The target was a DUF4304 domain-containing protein from Pseudomonadota.

Target sequence: MSREGDLMRKALRRHLLPALAHLGFVGKSSKFQRLLPDWQDLLAIQYFRYGGSFILEFGRRERGPLSTSWGPVVPEEKLDVVYISPGERGRLQETEAEARDLFAGFSFEGFGEDFSKYEALAMRVATLLPQVDAWLSQRVKGPNIHAL

Starting minibinder sequence: DVFEQLDLSNVTKEEGGKLVARLYFEKELSEETKKKISDAVKKELKGENVEVYIAAKGSSPSELKKFNIKSDEIFNLALKQEGDKIKAGVWYSD

Predicted complex (target, then binder):
């Protein structure tokens, strides 16, 4: 894990995770769930394999184990957003105008040792979480929401 | 867009460090399209020991047996069309 990746994670822990908790998401570092009477909301912070950016990916499904045509049944407690069909997920990312690459991740490339830049990005992403909540509950696509 | 039919897309890290990409579609793809997808995944994961399994609704039980995910290390595999080319990206959670 790169130095920039470490700093980004630290800033996200400081500023994004409390905002997720305020919305009812429970998790430790990158994988979260929010349980409602009829729904399971799954959310993950996902880092690009080659570094330099991250996204949030999320989906809402019915409570209970997952049964699929492509694999065995997965217990509810073992589920992760990657098990939800891509067509049923949303992604929080940069708008088209602000995107720096094809996948439009939130970029921290070149931030170096200036921790305040990582904090500013984490705080900005936290302000976008209402768009996640609106998409999960009502399928409203805000400007930072990408979905199929 | 063929990726609108995508129902599963991930990469797992298996025993011995092998990576296995699994993609499941609602409709059977042409062999040409499957090859483009497989090549894109292998290019993104160059330098790794990679197997790519592509299946669709109606695939045989023996093909679907390969979709029994046993690993706890599951990464998101994103695919996107860029002109005539397919691009892949791999994203992981801690």
């Amino acid at each position: 894990m790169s130095r920039e990746g470490d700093l980004m994670r630290k800033a996200l822990r400081r500023h994004l995770l409390p905002a997720l908790a305020h919305l009812g998401f429970v998790g430790k570092s990158s994988k979260f769930q929010r349980l409602l009477p009829d729904w399971q909301d799954l959310l993950a912070i996902q880092y690009f394999r080659y570094g330099g950016s991250f996204i949030l990916e999320f989906g809402r499904r019915e409570r209970g184990p997952l049964s699929t045509s492509w694999g065995p049944v997965v217990p509810e407690e073992k589920l992760d957003v990657v098990y939800i069909s891509p067509g049923e997920r949303g992604r929080l990312q940069e708008t088209e105008a602000e995107a720096r690459d094809l996948f439009a991740g939130f970029s921290f490339e070149g931030f170096g040792e200036d921790f305040s830049k990582y904090e500013a990005l984490a705080m900005r992403v936290a302000t976008l979480l209402p768009q996640v909540d609106a998409w999960l509950s009502q399928r409203v696509k805000g400007p930072n929401i990408h979905a199929l | 867009d063929v990726f609108e039919q995508l129902d599963l897309s991930n990469v797992t890290k298996e025993e011995g460090g092998k990576l296995v990409a699994r993609l499941y579609f609602e409709k059977e793809l042409s062999e040409e399209t499957k090859k483009k997808i497989s090549d894109a995944v292998k290019k993104e994961l160059k330098g790794e020991n990679v197997e790519v399994y592509i299946a669709a609704k109606g695939s045989s039980p023996s093909e679907l047996k390969k979709f029994n995910i046993k690993s706890d290390e599951i990464f998101n595999l994103a695919l996107k069309q860029e002109g005539d080319k397919i691009k892949a990206g791999v994203w992981y959670s801690d």

All structures and binding effects described here were computed, not measured.

## Step 1: L8N+N76E

In the starting binder, L8 rested against target W70, and N76 hydrogen-bonded to target Q46, E57 and R89. The predicted effect of L8N+N76E was negative, and the parent sequence was kept. N8 still met W70, while E76 formed a salt bridge with R89 but lay near the like-charged E57. Losing the amide's hydrogen bonds, or placing a polar group against tryptophan, may have outweighed the new ion pair.

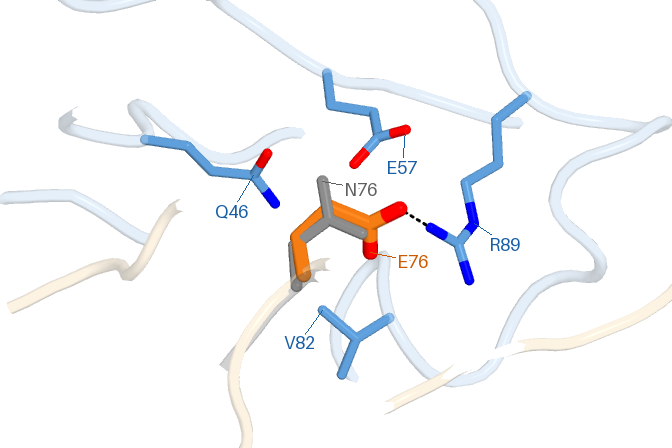
N76E beside target Q46, E57, V82 and R89, with the old side chain gray, the new one orange and target residues blue. Throughout, dashed lines are the polar contacts of just the one model drawn; the text counts only contacts that most of the models share.

## Step 2: L6W+F75R+K80M

Binder L6 touched target P86, and F75 had no steady partner. Binder K80 lay along target L102 and F103, hydrogen-bonding to the L102 backbone. The three substitutions were predicted to weaken binding greatly. No reliable binding mode emerged, so the cause was uncertain; added bulk at position 6 and a charge replacing hydrophobic F75 were both candidates.

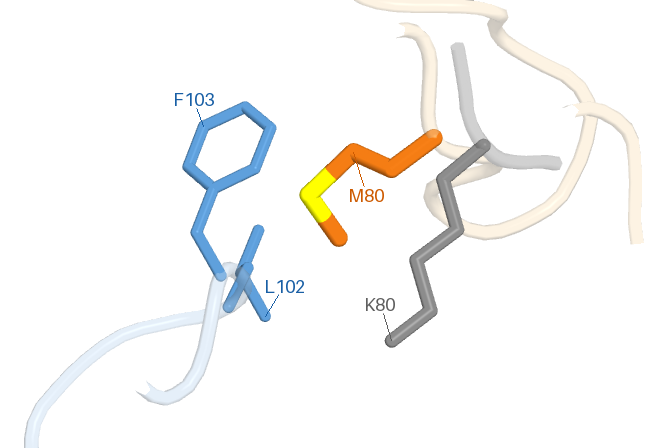
K80M with target L102 and F103.

## Step 3: D7E+L64K

Binder D7 hydrogen-bonded to target S85, while helical L64 only grazed target S69 and W70. Predicted binding was improved, and D7E+L64K entered the parent sequence. E7 lightly touched target S69, W70, S85 and P86, K64 remained peripheral, and binder K80 gained contact with target H146. These small shifts did not clearly explain the gain.

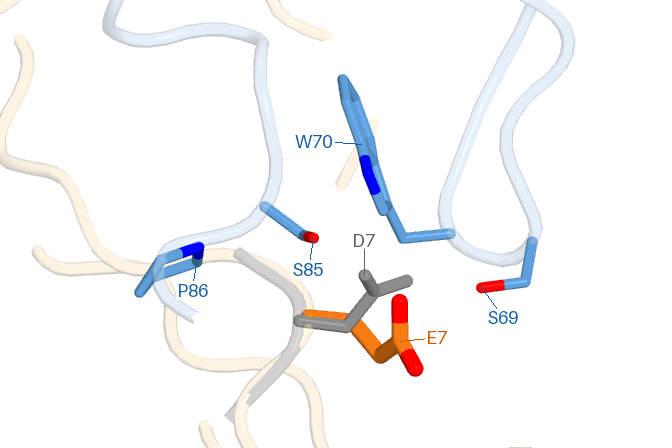
D7E among target S69, W70, S85 and P86.

## Step 4: F75M+Y92D

Binder F75 made no consistent target contact. Y92, on the binder's last strand, paired backbones with target Y47, lay against Y47 and R49, and hydrogen-bonded to R9. The variant ranked better, and both substitutions were carried forward.

M75 reached target R49, and D92 kept only the backbone bond. Binder L45 gained contact with target Y50, although binder E44 lost its hydrogen bond there and F67 loosened from target W70. The tyrosine ring thus appeared dispensable, and an acid may have suited this arginine-rich surface even without a salt bridge.

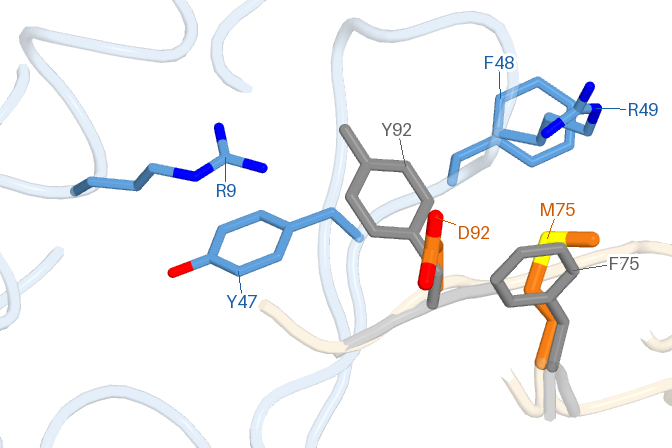
Y92D and F75M near target R9, Y47, F48 and R49.

## Step 5: V90K+D94R

Binder V90 paired backbones with target R49 and lay against it. The terminal D94 formed a salt bridge with target R9, touched Y47 and made a backbone hydrogen bond to S30. Predicted binding was sharply reduced, and the complex could not be modelled reliably. Both substitutions put positive charge where a target arginine had been the partner, making repulsion a plausible cause.

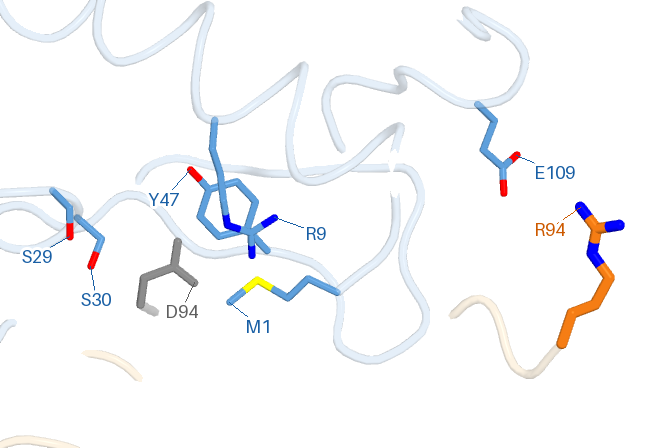
D94R laid onto the parent's pose, near target R9, S30 and Y47.

## Step 6: F67L+A88N

Both original binder residues made only glancing contacts, F67 with target W70 and G71, and A88 with target F103. The pair was predicted to be very harmful, leaving no dependable binding arrangement. Such light contacts did not explain the loss. Asparagine is poorly suited to many strand positions, so the binder's own structure may have suffered.

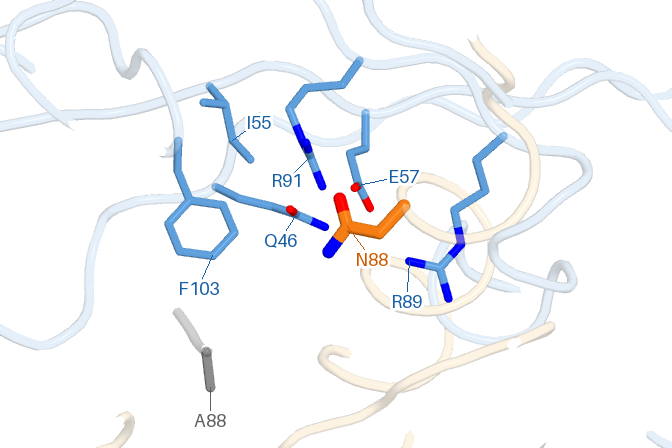
A88N laid onto the parent's pose, with target Q46, I55, E57, R89, R91 and F103.

## Step 7: V90R+S93E

Binder V90 sat against target R49, while S93 touched target K31 and hydrogen-bonded to the I45 backbone. This combination ranked far worse, with no trustworthy placement of the binder. As in step 5, a positive residue at position 90 probably clashed with R49, though glutamate might also have been too large for the serine's site.

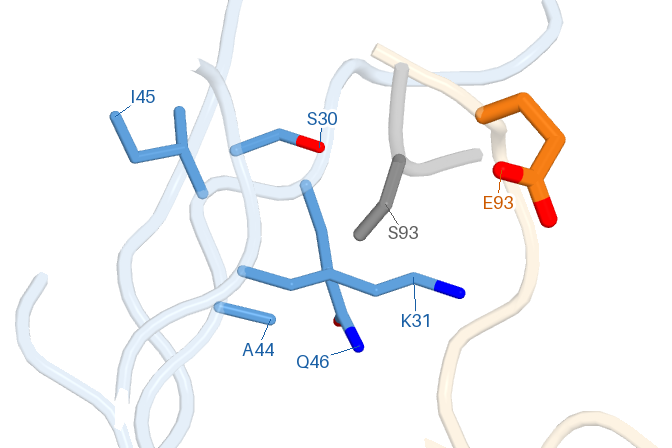
S93E with target S30, K31, A44, I45 and Q46.

## Step 8: E7A+V90L+W91F

Binder E7 made a backbone hydrogen bond to target S85, and V90 adjoined target R49. Binder W91 nestled among target Q46, Y47, F48, F54, I55 and F103. The predicted effect was strongly negative, and the binder's position became uncertain. A smaller ring probably underfilled this largely hydrophobic pocket, although the other substitutions could have contributed.

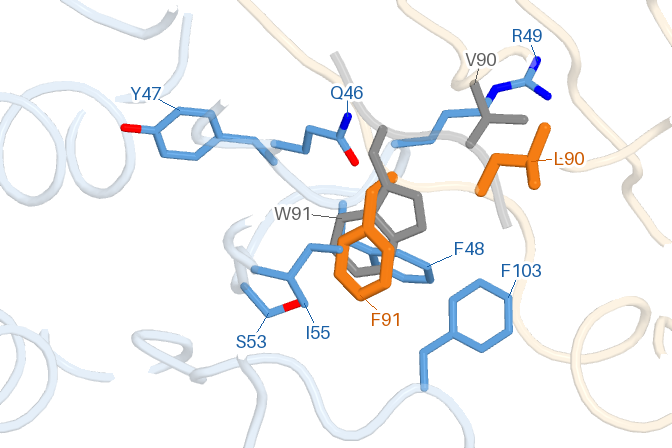
W91F and V90L with target Q46, Y47, F48, R49, I55 and F103.

## Step 9: N10T+Y24F+G89A

Binder N10 had no stable target contact, and G89 just reached target F103. Binder Y24 lay against target S69 and W70 and hydrogen-bonded to the S69 backbone. Together the substitutions were predicted to strengthen binding, and all three joined the parent sequence.

T10 brushed target V82, F24 kept the ring's contacts without the hydrogen bond, and A89 fitted against target F48 and F103. Binder L19 replaced M75 against target R49, and F67 returned to target W70. The new methyl group at position 89 plausibly filled a gap between aromatic rings, but its share was not isolated.

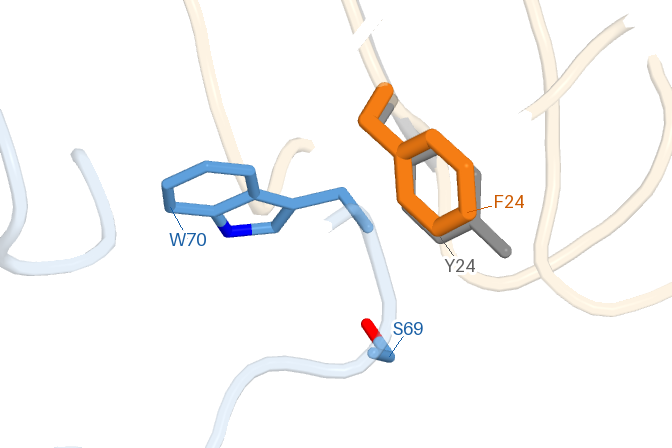
Y24F against target S69 and W70.

## Step 10: F67M+A78G

Binder F67 leaned on target W70, and A78 on target F103. Predicted binding was essentially unchanged, so the parent sequence stayed. M67 preserved the W70 contact, whereas G78 hardly reached F103. Methionine apparently could stand in for the aromatic ring, and the lost methyl group seemed to cost little.

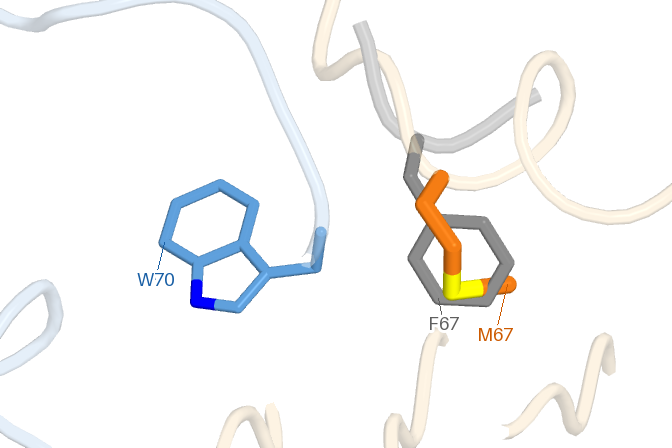
F67M beside target W70.

## Step 11: W91I+S93T

Binder W91 occupied its pocket, and S93 touched target K31 while making a backbone hydrogen bond to S30. The variant ranked much worse. I91 retained target Q46, Y47 and F48 but no longer reached F54, I55 or F103; T93 touched K31 and Q46 without the S30 bond. A new salt bridge from binder D92 to target R49 did not compensate. Together with step 8, this suggested that the pocket needed tryptophan's full size.

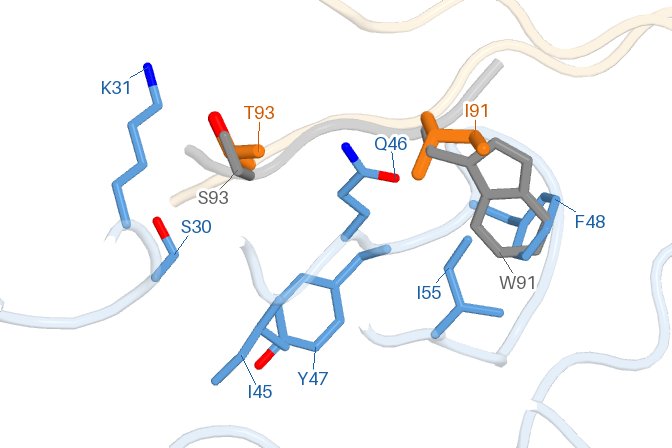
W91I and S93T with target S30, K31, Q46, Y47, F48 and I55.

## Step 12: T10A+V90I

Binder T10 skimmed target V82, and V90 held the backbone pairing with target R49. These substitutions were predicted to be harmless but offered no gain, and were not adopted. A10 remained marginal, and I90 reproduced valine's contacts. Isoleucine, like valine, is uncharged and β-branched, which probably preserved the strand geometry better than lysine, arginine or leucine could.

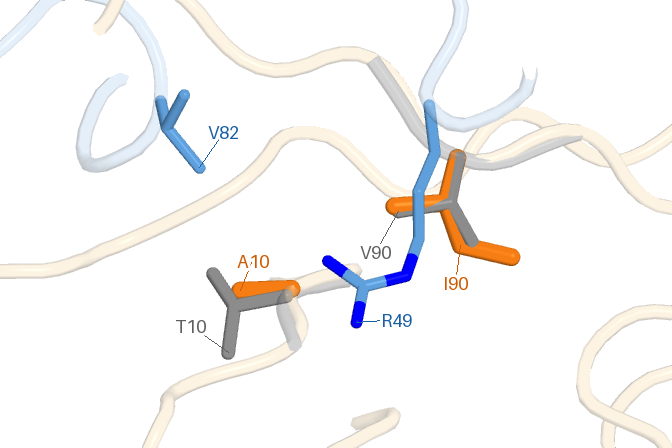
V90I and T10A with target R49 and V82.

## Step 13: K13N+L45I+A88Y

Binder K13 lacked a steady partner, helical L45 rested on target Y50, and A88 lay at the edge of target F103. Predicted binding was reduced. N13 only grazed target R49, I45 drew back from Y50, and Y88 gained no firmer hold on F103. Since the tyrosine's bulk bought no extra contact, it may have crowded the binder itself, though the cause remained unclear.

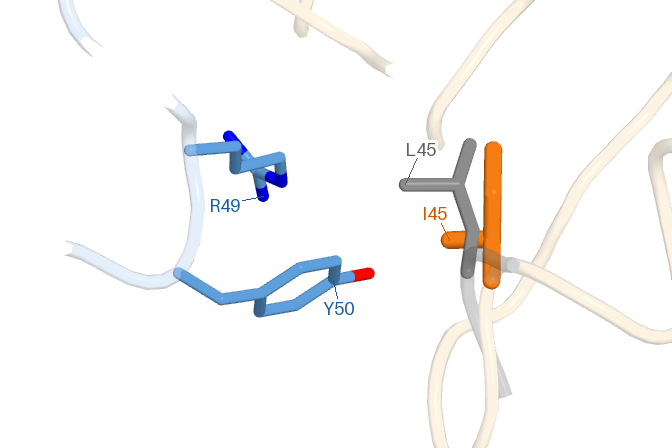
L45I near target R49 and Y50.

## Step 14: L45T+N76D

Binder L45 contacted target Y50, and N76 hydrogen-bonded to target Q46, E57 and R89. The predicted effect was neutral, and the parent sequence was retained. T45 made a backbone hydrogen bond to Y50, which binder K46 now also touched. D76 met target Q46 and V82 and paired with R89, while lying near E57. Attraction and repulsion may have balanced, suggesting that the loss in step 1 came from glutamate's length or from L8N rather than from charge alone.

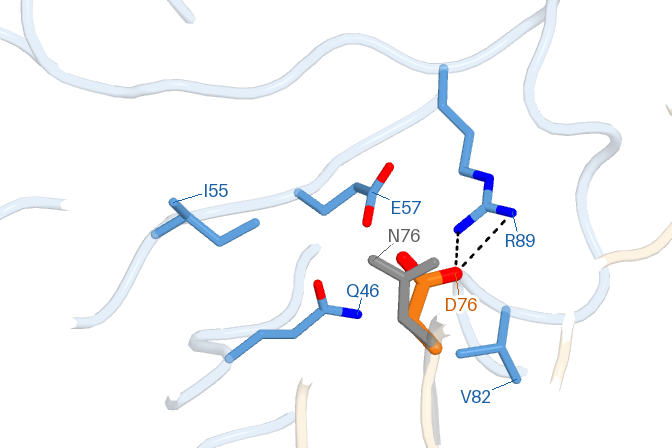
N76D among target Q46, I55, E57, V82 and R89.

## Step 15: E44A+K80E

Binder E44 lightly touched target F48 and Y50. Binder K80 contacted target L102 and F103 but sat near the like-charged target R91. The variant ranked about level with the parent sequence, which was kept. A44 stayed peripheral, while E80 formed a salt bridge with R91 and kept F103 but lost L102, including the backbone hydrogen bond. One favorable interaction had apparently been traded for another.

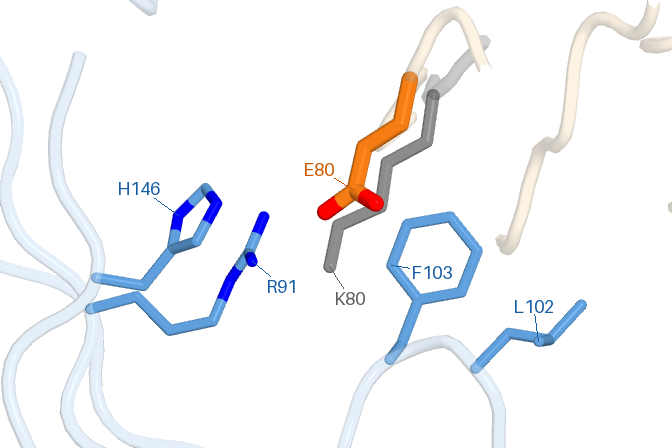
K80E with target R91, L102, F103 and H146.

## Step 16: E7D+L79K

In the current parent sequence, E7 hydrogen-bonded to target S69, and L79 made slight contact with target F103. The pair was predicted to weaken binding severely, and no credible complex was obtained. Aspartate had been compatible with a modelled complex in the starting design, so suspicion fell on K79, whose charge may have disturbed the binder's hydrophobic packing.

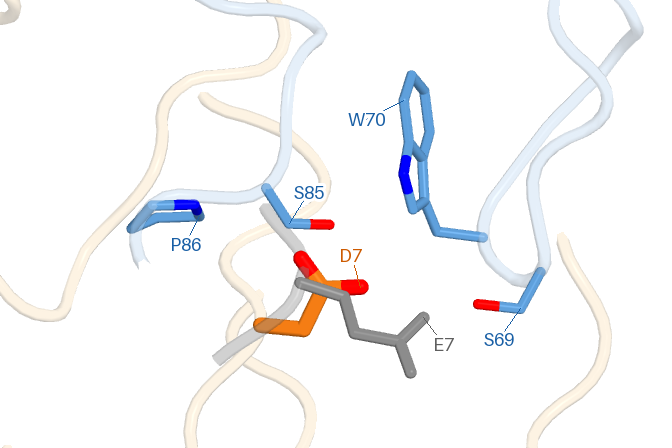
E7D laid onto the parent's pose, with target S69, W70, S85 and P86.

## Step 17: L6Y+A89Q+S93D

Binder L6 touched target P86, A89 fitted against target F48 and F103, and S93 met target S30 and K31. The predicted effect was markedly negative. Y6 and Q89 kept the same partners, while D93 formed a salt bridge with K31 but lost the S30 bond and approached acidic target D80. That repulsion, or a larger polar side chain between the phenylalanines, could have been responsible, as could an aromatic ring at position 6.

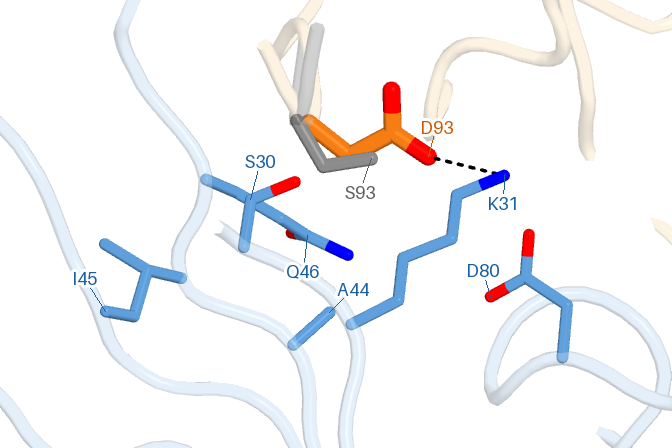
S93D with target S30, K31, A44, I45, Q46 and D80.

## Step 18: E7K+A78Q+E82D

Binder E7 hydrogen-bonded to target S69, A78 touched target F103, and E82 lay against target L102. Predicted binding was about the same, and the parent sequence stood. K7 made a backbone hydrogen bond to target S85, while Q78 and D82 retained their predecessors' partners. Tolerance of the charge reversal suggested that position 7 did not require an acid.

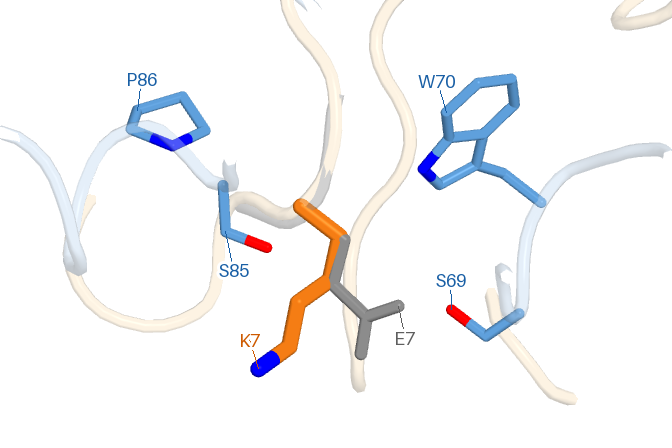
E7K with target S69, W70, S85 and P86.

## The final design

The best design was the product of step 9, carrying D7E+N10T+Y24F+L64K+F75M+G89A+Y92D. It ranked far better than the start, and its interface was predicted with confidence.

Final sequence: DVFEQLELSTVTKEEGGKLVARLFFEKELSEETKKKISDAVKKELKGENVEVYIAAKGSSPSEKKKFNIKSDEIMNLALKQEGDKIKAAVWDSD

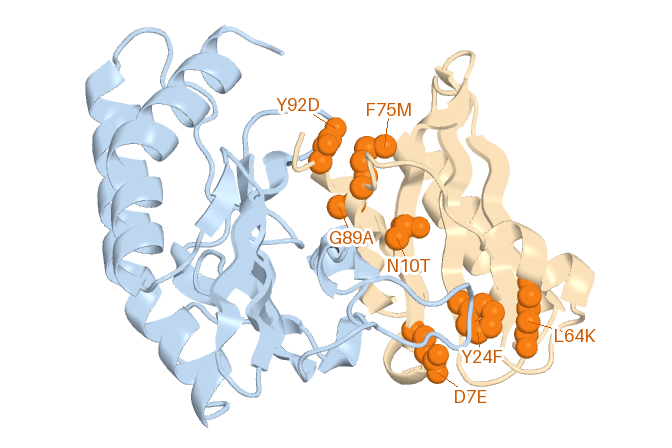
The final complex, with the target pale blue, the binder pale orange and side chains that differ from the start as orange spheres.

The predictions favored a binder whose last strand paired with the target backbone at Y47 and R49, through positions 92 and 90. Along that strand, they favored alanine at 89 against target F48 and F103, uncharged β-branched valine or isoleucine at 90, tryptophan at 91 in the hydrophobic pocket, and serine at 93. Position 92 accepted aspartate in place of a ring.

Around this core, the preferred design placed hydrophobic L8, F24 and F67 against target W70, L6 against target P86, and I74 against target V82 and Y83. Binder E48 formed a salt bridge with target R49, and a short polar residue at 76, asparagine or aspartate, faced target Q46 and R89. Binder positions 7, 78 and 80 tolerated varied chemistry.

Because substitutions were always tested in groups, the cautions remained inferences. The predictions disfavored variants with a smaller residue at binder position 91, positive charge at 90 or 94 near the target's arginines, larger residues at 6, 88 or 93, glutamine at 89, or positive charge replacing the hydrophobic strand residues at 75 and 79.